# Mutating a minibinder against a DUF4279 domain-containing protein

The target is a DUF4279 domain-containing protein from Erysipelotrichaceae.

Target sequence: MEDSGICSLIIKGENLNFKKIEKVIGIESTQKFEKGKIVSKVIGKIEFDLIRFDIKVDKGESPNNALNKLADTLLESKDFLKKNKDVYDIYLNCYIQSDYAQVNYVISSEVIKKISLLDLNLKISLLSWGGAELD

Starting binder: MSIQEQINSLYKKMNKEVRKAYRIVMDLFMKQEDLPAKPLEKFLRELKKKKTNKERLKLIKKYYEGMQQ

The predicted pose of the binder on its target:
């Protein structure tokens, strides 16, 4: 069993200009949805525009490394992000799935400083299977 | 009982094949958490009603297919 994860920039709002956002951020988005589109049969219709930029947390890597890469990419765009954060819902997400019951990760002071300069909230999402597979 | 406790309580009742499918569907829900609808709560409620691994696997596969469309 392998741990997995994703660190992401998430932008939600109305009338997002996806191409402008991708140009400013400097990379192609991982996923984008227009308001009113069907995401899937289970999830249904999205009620807002969404664009996201993901960096995978590779097996054996710390989520700190993915956050650092994401923050470095976004610092070039901090003025755009700060300008638009009152209009759009903009935040960072760090998702980890783990087999272990006790999960410990360090977010370095350097990464925390970079996130602070971006002035973005960091949402942490953890799915732990409680060690049930480690027999 | 918290949603985390419900997720893990159900997991412990499953055999290896069902757990593999369940992990895949739960990973999809976690990656789509930023698209709030209440399908996760509905999934867990339906799954809780299932009593056999065969029934659980069938439901999990139904949700997987519906999340791919």
């Amino acid at each position: 069993m392998e741990d997995s994860g994703i660190c992401s920039l998430i932008i939600k709002g109305e009338n997002l200009n996806f191409k402008k956002i991708e140009k400013v951020i400097g990379i192609e988005s991982t996923q984008k949805f227009e308001k009113g589109k069907i995401v899937s049969k289970v999830i249904g219709k999205i009620e807002f525009d969404l664009i996201r930029f993901d960096i995978k947390v590779d097996k054996g890597e710390s989520p700190n490394n993915a956050l650092n890469k994401l923050a470095d990419t976004l610092l070039e765009s901090k003025d755009f992000l700060k300008k638009n954060k009152d209009v759009y819902d903009i935040y960072l997400n760090c998702y980890i799935q783990s087999d272990y019951a006790q999960v410990n990760y360090v977010i370095s002071s350097e990464v925390i400083k970079k996130i602070s300069l971006l002035d973005l909230n960091l949402k942490i999402s953890l799915l732990s299977w409680g060690g049930a597979e480690l027999d | 009982m918290s949603i985390q406790e419900q997720i893990n309580s159900l997991y412990k009742k499953m055999n290896k094949e069902v757990r593999k499918a369940y992990r895949i569907v739960m990973d999809l829900f976690m990656k789509q958490e930023d698209l709030p609808a209440k399908p996760l709560e509905k999934f867990l409620r339906e799954l809780k009603k299932k009593k056999t691994n065969k029934e659980r696997l069938k439901l999990i596969k139904k949700y997987y297919e519906g999340m791919q469309q």

Every structure and outcome here is a computed prediction, not a measurement.

## The V42 loop and the edges of the interface

Round 1 makes Y22→F in binder helix 2 and G66→N in helix 4. Y22 rests on target W129, while G66 forms backbone hydrogen bonds with target K41 and V42. Predicted binding is unchanged, so the starting binder remains the working design. F22 still meets W129, suggesting that the hydroxyl is dispensable. N66 loses the V42 bond but lies against K41.

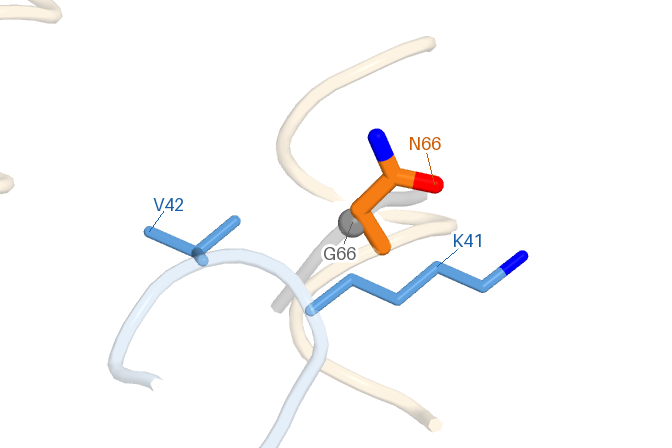
G66→N beside target K41 and V42, with the old side chain gray, the new one orange and target residues blue. Here and below, any dashes link polar atoms that lie close in one sampled model; the discussion ignores those that don't recur across predictions.

Round 2 combines R19→A, P39→N and M67→I. R19 forms a salt bridge with target E133; P39, in helix 3, touches target V42 and I43, and M67 touches V42. The modelled interaction gets weaker, and the mutations are dropped. I67 keeps its contact and N39 bonds to the loop's backbone, but A19 loses the bridge, and binder Y11 also lets go of E133. Loosening around E133 may contribute.

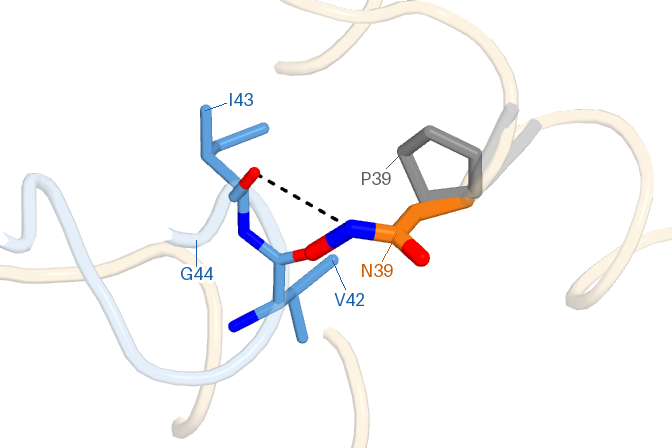
P39→N near target V42, I43 and G44.

Round 3 tries E33→K and P39→L. E33 hydrogen-bonds to target S125, and P39 sits against target V42 and I43. The pair is predicted to impair binding and is discarded. Both positions keep their contacts, but K33 brings a positive charge close to target K123. Repulsion is a plausible cause, though replacing the rigid proline may also matter.

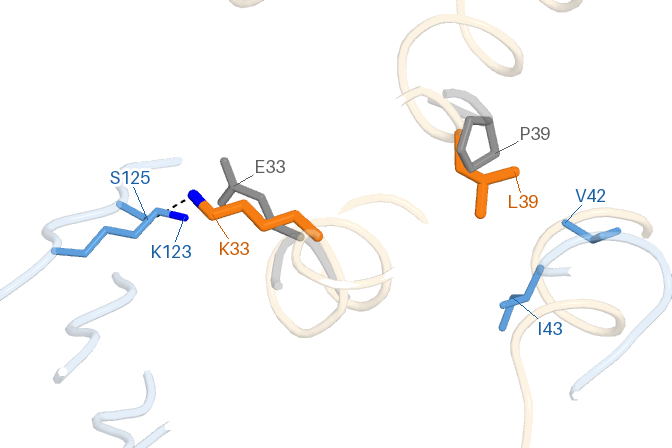
P39→L and E33→K with target V42, I43, K123 and S125.

Round 4 introduces M26→I, G66→D and Q69→N. M26 contacts target W129, G66 bonds to the target loop's backbone, and terminal Q69 only grazes that loop. Predicted binding is about the same, and the working design stays. I26 supplies another hydrophobic surface for W129, D66 behaves much as N66 did, and N69 remains peripheral.

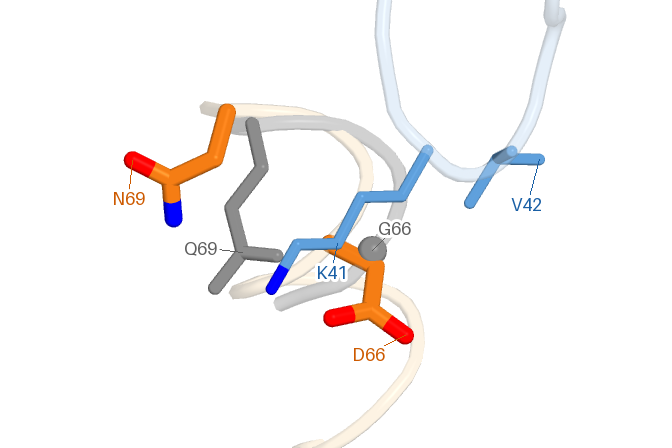
G66→D and Q69→N beside target K41 and V42.

## Helix 2 and the surface around W129

Round 5 pairs M26→I with Q32→N; the original residues touch target W129 and I43, respectively. Expected affinity holds level, and neither is kept. I26 again meets W129, while the shorter N32 withdraws from I43. Binder R19 also loses its bridge to target E133, so that bridge appears not to be essential.

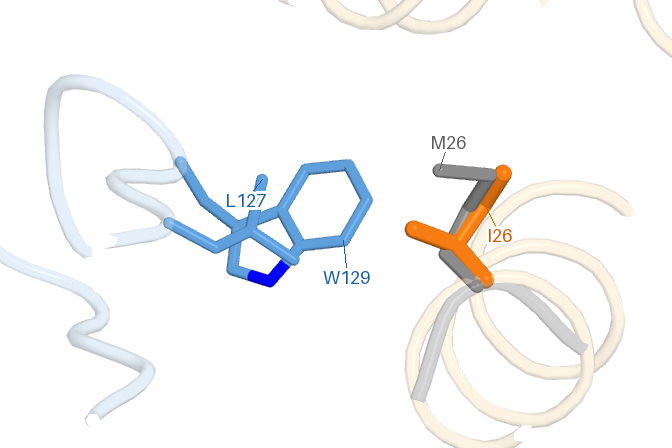
M26→I near target L127 and W129.

Round 6 makes R23→Y and F29→Y. R23 lies against target M1 and W129 and forms a salt bridge with D99; F29 touches target V42. The result is a far poorer predicted binder and is rejected. Y23 hydrogen-bonds to target Q97 and the S98 backbone but cannot replace the charge pairing, and Y29 shifts to target I43. Binder I7, N8 and Y11 all lose contacts, suggesting that helix 1 is unsettled too.

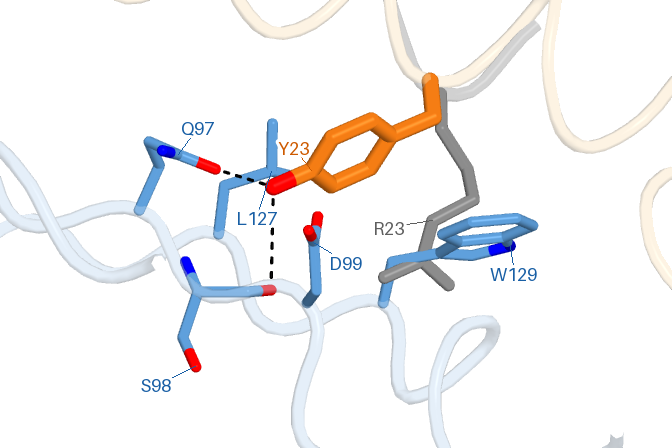
R23→Y with target Q97, S98, D99, L127 and W129, the old binder overlaid on the new pose.

Round 7 brings I7→M, D34→N and M67→W. I7 touches target W129, and M67 target V42. D34 forms salt bridges with target R52 and K123 and hydrogen bonds with Y91 and K12. Predicted binding is reduced, so none carries forward. M7 and W67 add hydrophobic contacts, but neutral N34 loses both bridges and the Y91 bond. This basic patch probably prefers an acid.

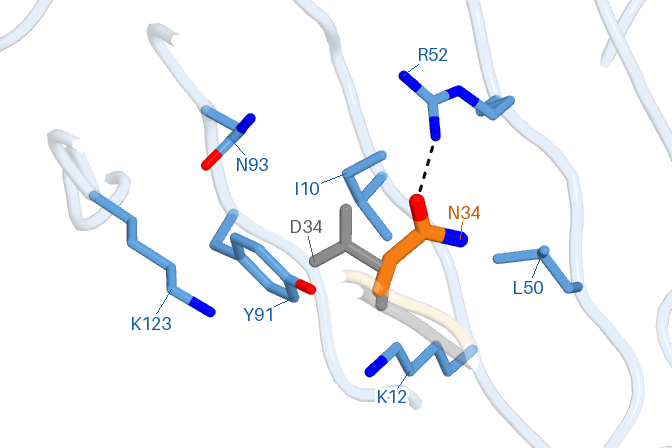
D34→N among target I10, K12, R52, Y91 and K123.

Round 8 tests I7→D, M30→F and P39→L. On the target, I7 meets W129, M30 meets Y95 and L127, and P39 meets V42 and I43. The set is expected to reduce affinity sharply and is dropped. F30 keeps both partners, L39 keeps only V42, and D7 makes no lasting contact. Putting a charge where a hydrophobic group covered tryptophan is a likely cost, though it is not tested alone.

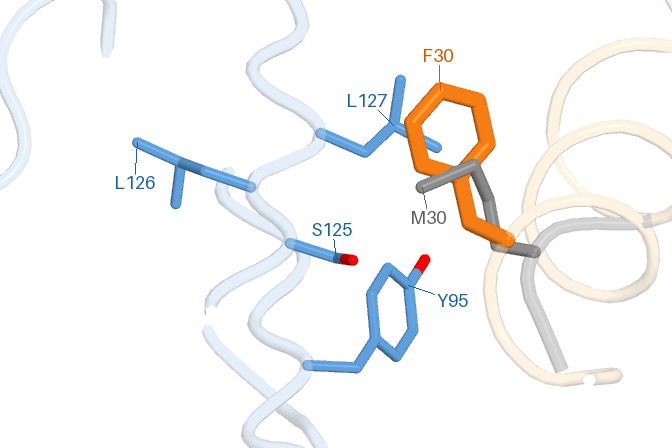
M30→F beside target Y95, S125, L126 and L127.

Round 9 combines Y11→V, R19→M and M67→N. Y11 spans target W129, A132 and E133, hydrogen-bonding to the last; R19 also pairs with E133, and M67 touches target V42. The modelled interaction gets much weaker, and the working design stands. N67 still reaches V42, but V11 and M19 touch only W129. Losing the ring's coverage and both polar links to E133 probably accounts for much of the drop.

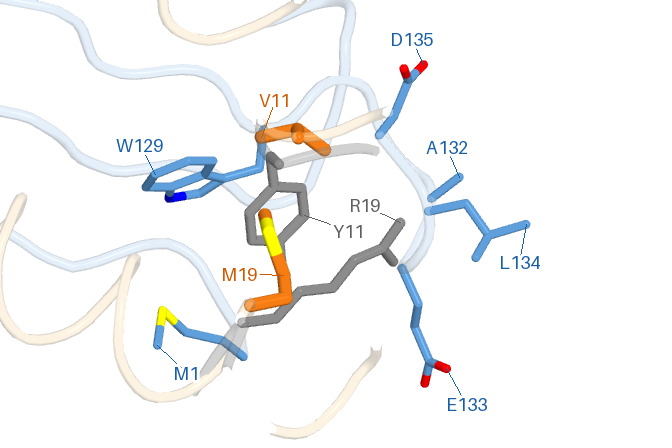
Y11→V and R19→M near target W129, A132 and E133.

## The target's strands and flanking loops

Round 10 tries R23→Y with D34→E. R23 pairs with target D99, while D34 engages target R52, K123 and Y91. This variant is a poorer predicted binder and is set aside. Y23 again gives up the salt bridge as helix 1 loses contacts. E34 holds R52 but misses K123 and Y91, suggesting that side-chain length matters here as well as charge.

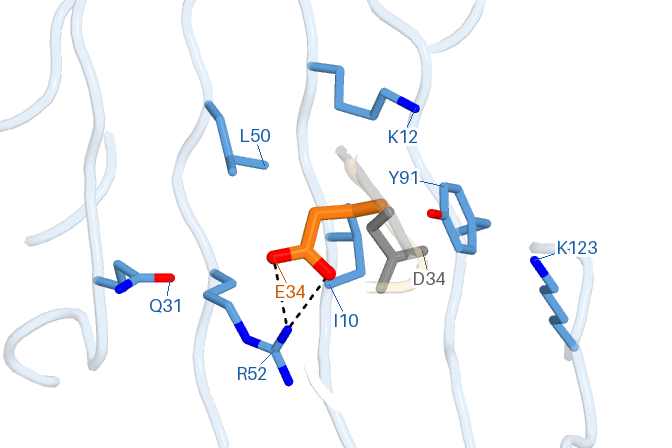
D34→E among target I10, K12, L50, R52, Y91 and K123.

Round 11 makes K31→R, L35→F and G66→R. K31 touches target I6 and Y95, L35 nestles against target V39, I43 and I46, and G66 bonds to the K41–V42 backbone. Predicted binding is unchanged, and the mutations are not retained. R31 keeps Y95, F35 fits the same hydrophobic patch, and R66 lies along the loop. Binder D34 trades its R52 bridge for one with target K12, which may be an adequate substitute.

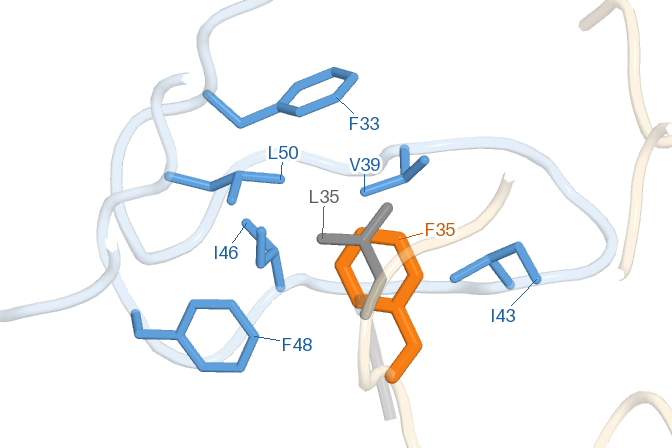
L35→F among target F33, V39, I43, I46, F48 and L50.

Round 12 introduces N8→L and M30→Y. N8 hydrogen-bonds to the backbone of target S128, and M30 contacts target Y95 and L127. Predicted binding is improved, and this becomes the working design. L8 exchanges the hydrogen bond for packing against target W129 and G130, while Y30 presents a ring to methionine's former partners. Better nonpolar coverage is a reasonable explanation, but either mutation could be responsible.

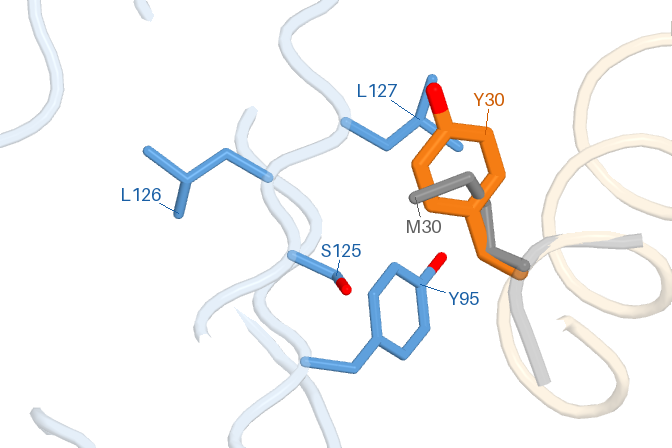
M30→Y beside target Y95, S125, L126 and L127.

Round 13 adds I24→E and G66→D. I24, in helix 2, has no regular target partner; G66 bonds to target K41 and V42. The modelled interaction gets weaker, so both are dropped. E24 makes no contact, and D66 loses the V42 bond, just as it did without penalty in round 4. The contacts offer no clear explanation.

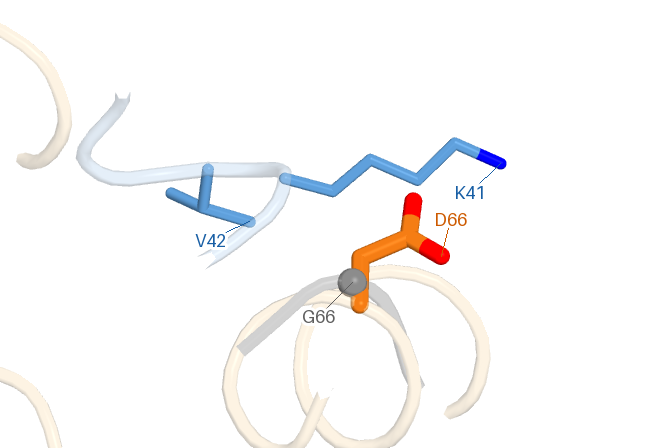
G66→D beside target K41 and V42.

Round 14 makes A21→E, Q32→N and P36→N. A21 has no persistent target contact, Q32 now only brushes target I43, and P36, in a binder loop, rests on target I46 and F48. The combination is expected to enhance affinity, and all three join the working design. E21 makes no contact, N32 settles against I43, and N36 hydrogen-bonds to the I43 backbone, a bond proline cannot donate. Q32→N brought no gain in round 5, so N36 is an appealing but unproven explanation.

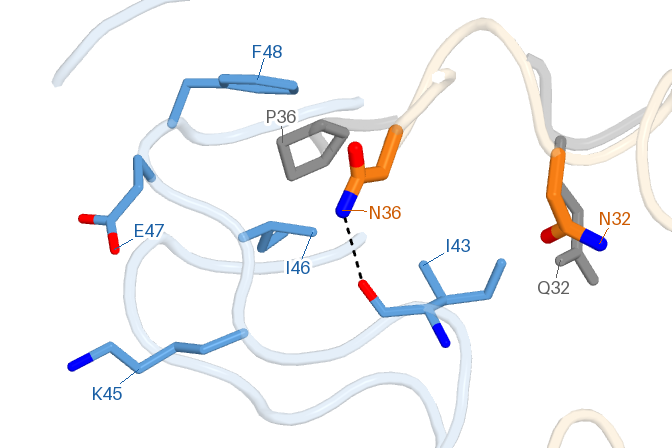
P36→N and Q32→N near target I43, K45, I46, E47 and F48.

## Helix 1 and its neighbors

Round 15 tests Y11→F and R19→F. Both original residues make polar contacts with target E133, and Y11 also covers target W129 and A132. Predicted binding is reduced, and neither is kept. Both new rings reach W129 and A132, but neither can hydrogen-bond to E133, and binder L8 loses its packing. Although binder R23 picks up a bridge to E133, the exchange apparently falls short.

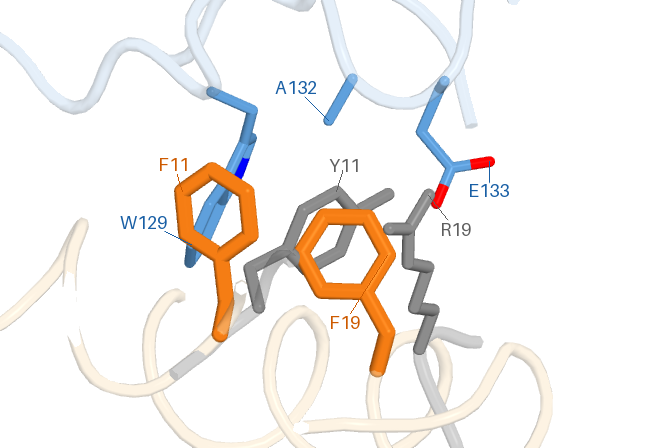
Y11→F and R19→F with target W129, A132 and E133.

Round 16 pairs Q4→K with Y11→W. Q4 skims target L126 and S128, while Y11 contacts target W129, A132 and E133. The pair is predicted to impair binding and is discarded. K4 has no stable partner, and W11 keeps W129 and A132 but loses E133. Every replacement for Y11 has lost that hydrogen bond, pointing to a role for the tyrosine hydroxyl.

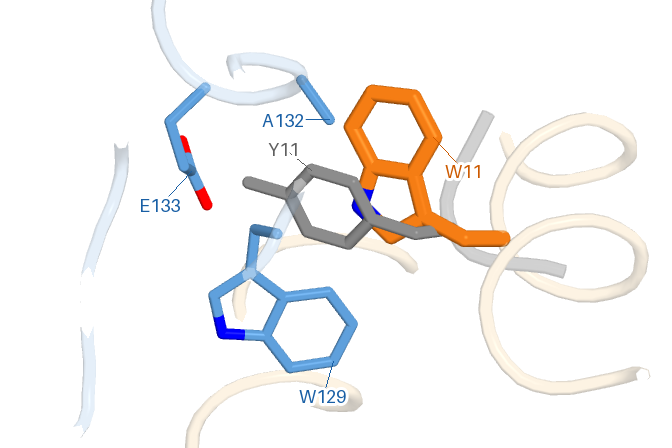
Y11→W beside target W129, A132 and E133.

Round 17 makes I7→W and Y63→M. I7 lies against target W129, and Y63, in helix 4, against target V42. The outcome is a poorer predicted binder, leaving the working design as it is. W7 keeps W129 and adds target L127, and M63 still meets V42. These contacts do not explain the decline.

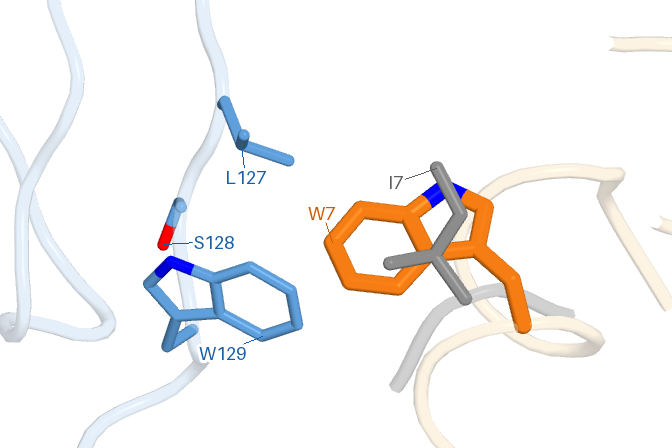
I7→W near target L127, S128 and W129.

## The whole interface

The best design comes from round 14 and carries N8→L, A21→E, M30→Y, Q32→N and P36→N. It is a far better predicted binder than the start, with a confidently modelled interface.

Final binder: MSIQEQILSLYKKMNKEVRKEYRIVMDLFYKNEDLNAKPLEKFLRELKKKKTNKERLKLIKKYYEGMQQ

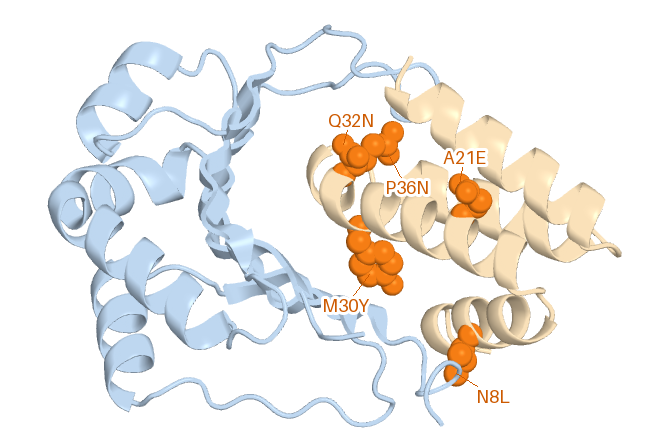
The final complex, with the target pale blue, the binder pale orange and side chains that differ from the start as orange spheres.

Because the mutations came in groups, preferences at single positions are inferences. The predictions favor surrounding target W129 with hydrophobic side chains at binder positions 7, 8, 22 and 26, with Y11 adding both a ring and a hydrogen bond to target E133. Binder R19 and R23 complement the nearby acids E133 and D99.

Across the target's strands, they favor binder Y30 against Y95 and L127, and acids at binder positions 33 and 34 facing K123 and R52, with the shorter aspartate at 34. Binder D27 hydrogen-bonds to target Y95 and Q97 throughout the best design's central patch, though it was never varied. Around the target's V42–I46 loop, the favored arrangement has a hydrophobic residue at binder position 35, N36 bonding to the backbone, and P39, Y63 and M67 providing packing. Position 66 often tolerates substitution, but never in a variant with a predicted gain.

The predictions argue against a charge at binder position 7, a positive residue at 33, and replacing Y11, R23, D34 or P39. Extra hydrophobic contacts did not make up for lost polar partners in the variants that traded away those of Y11, R23 or D34.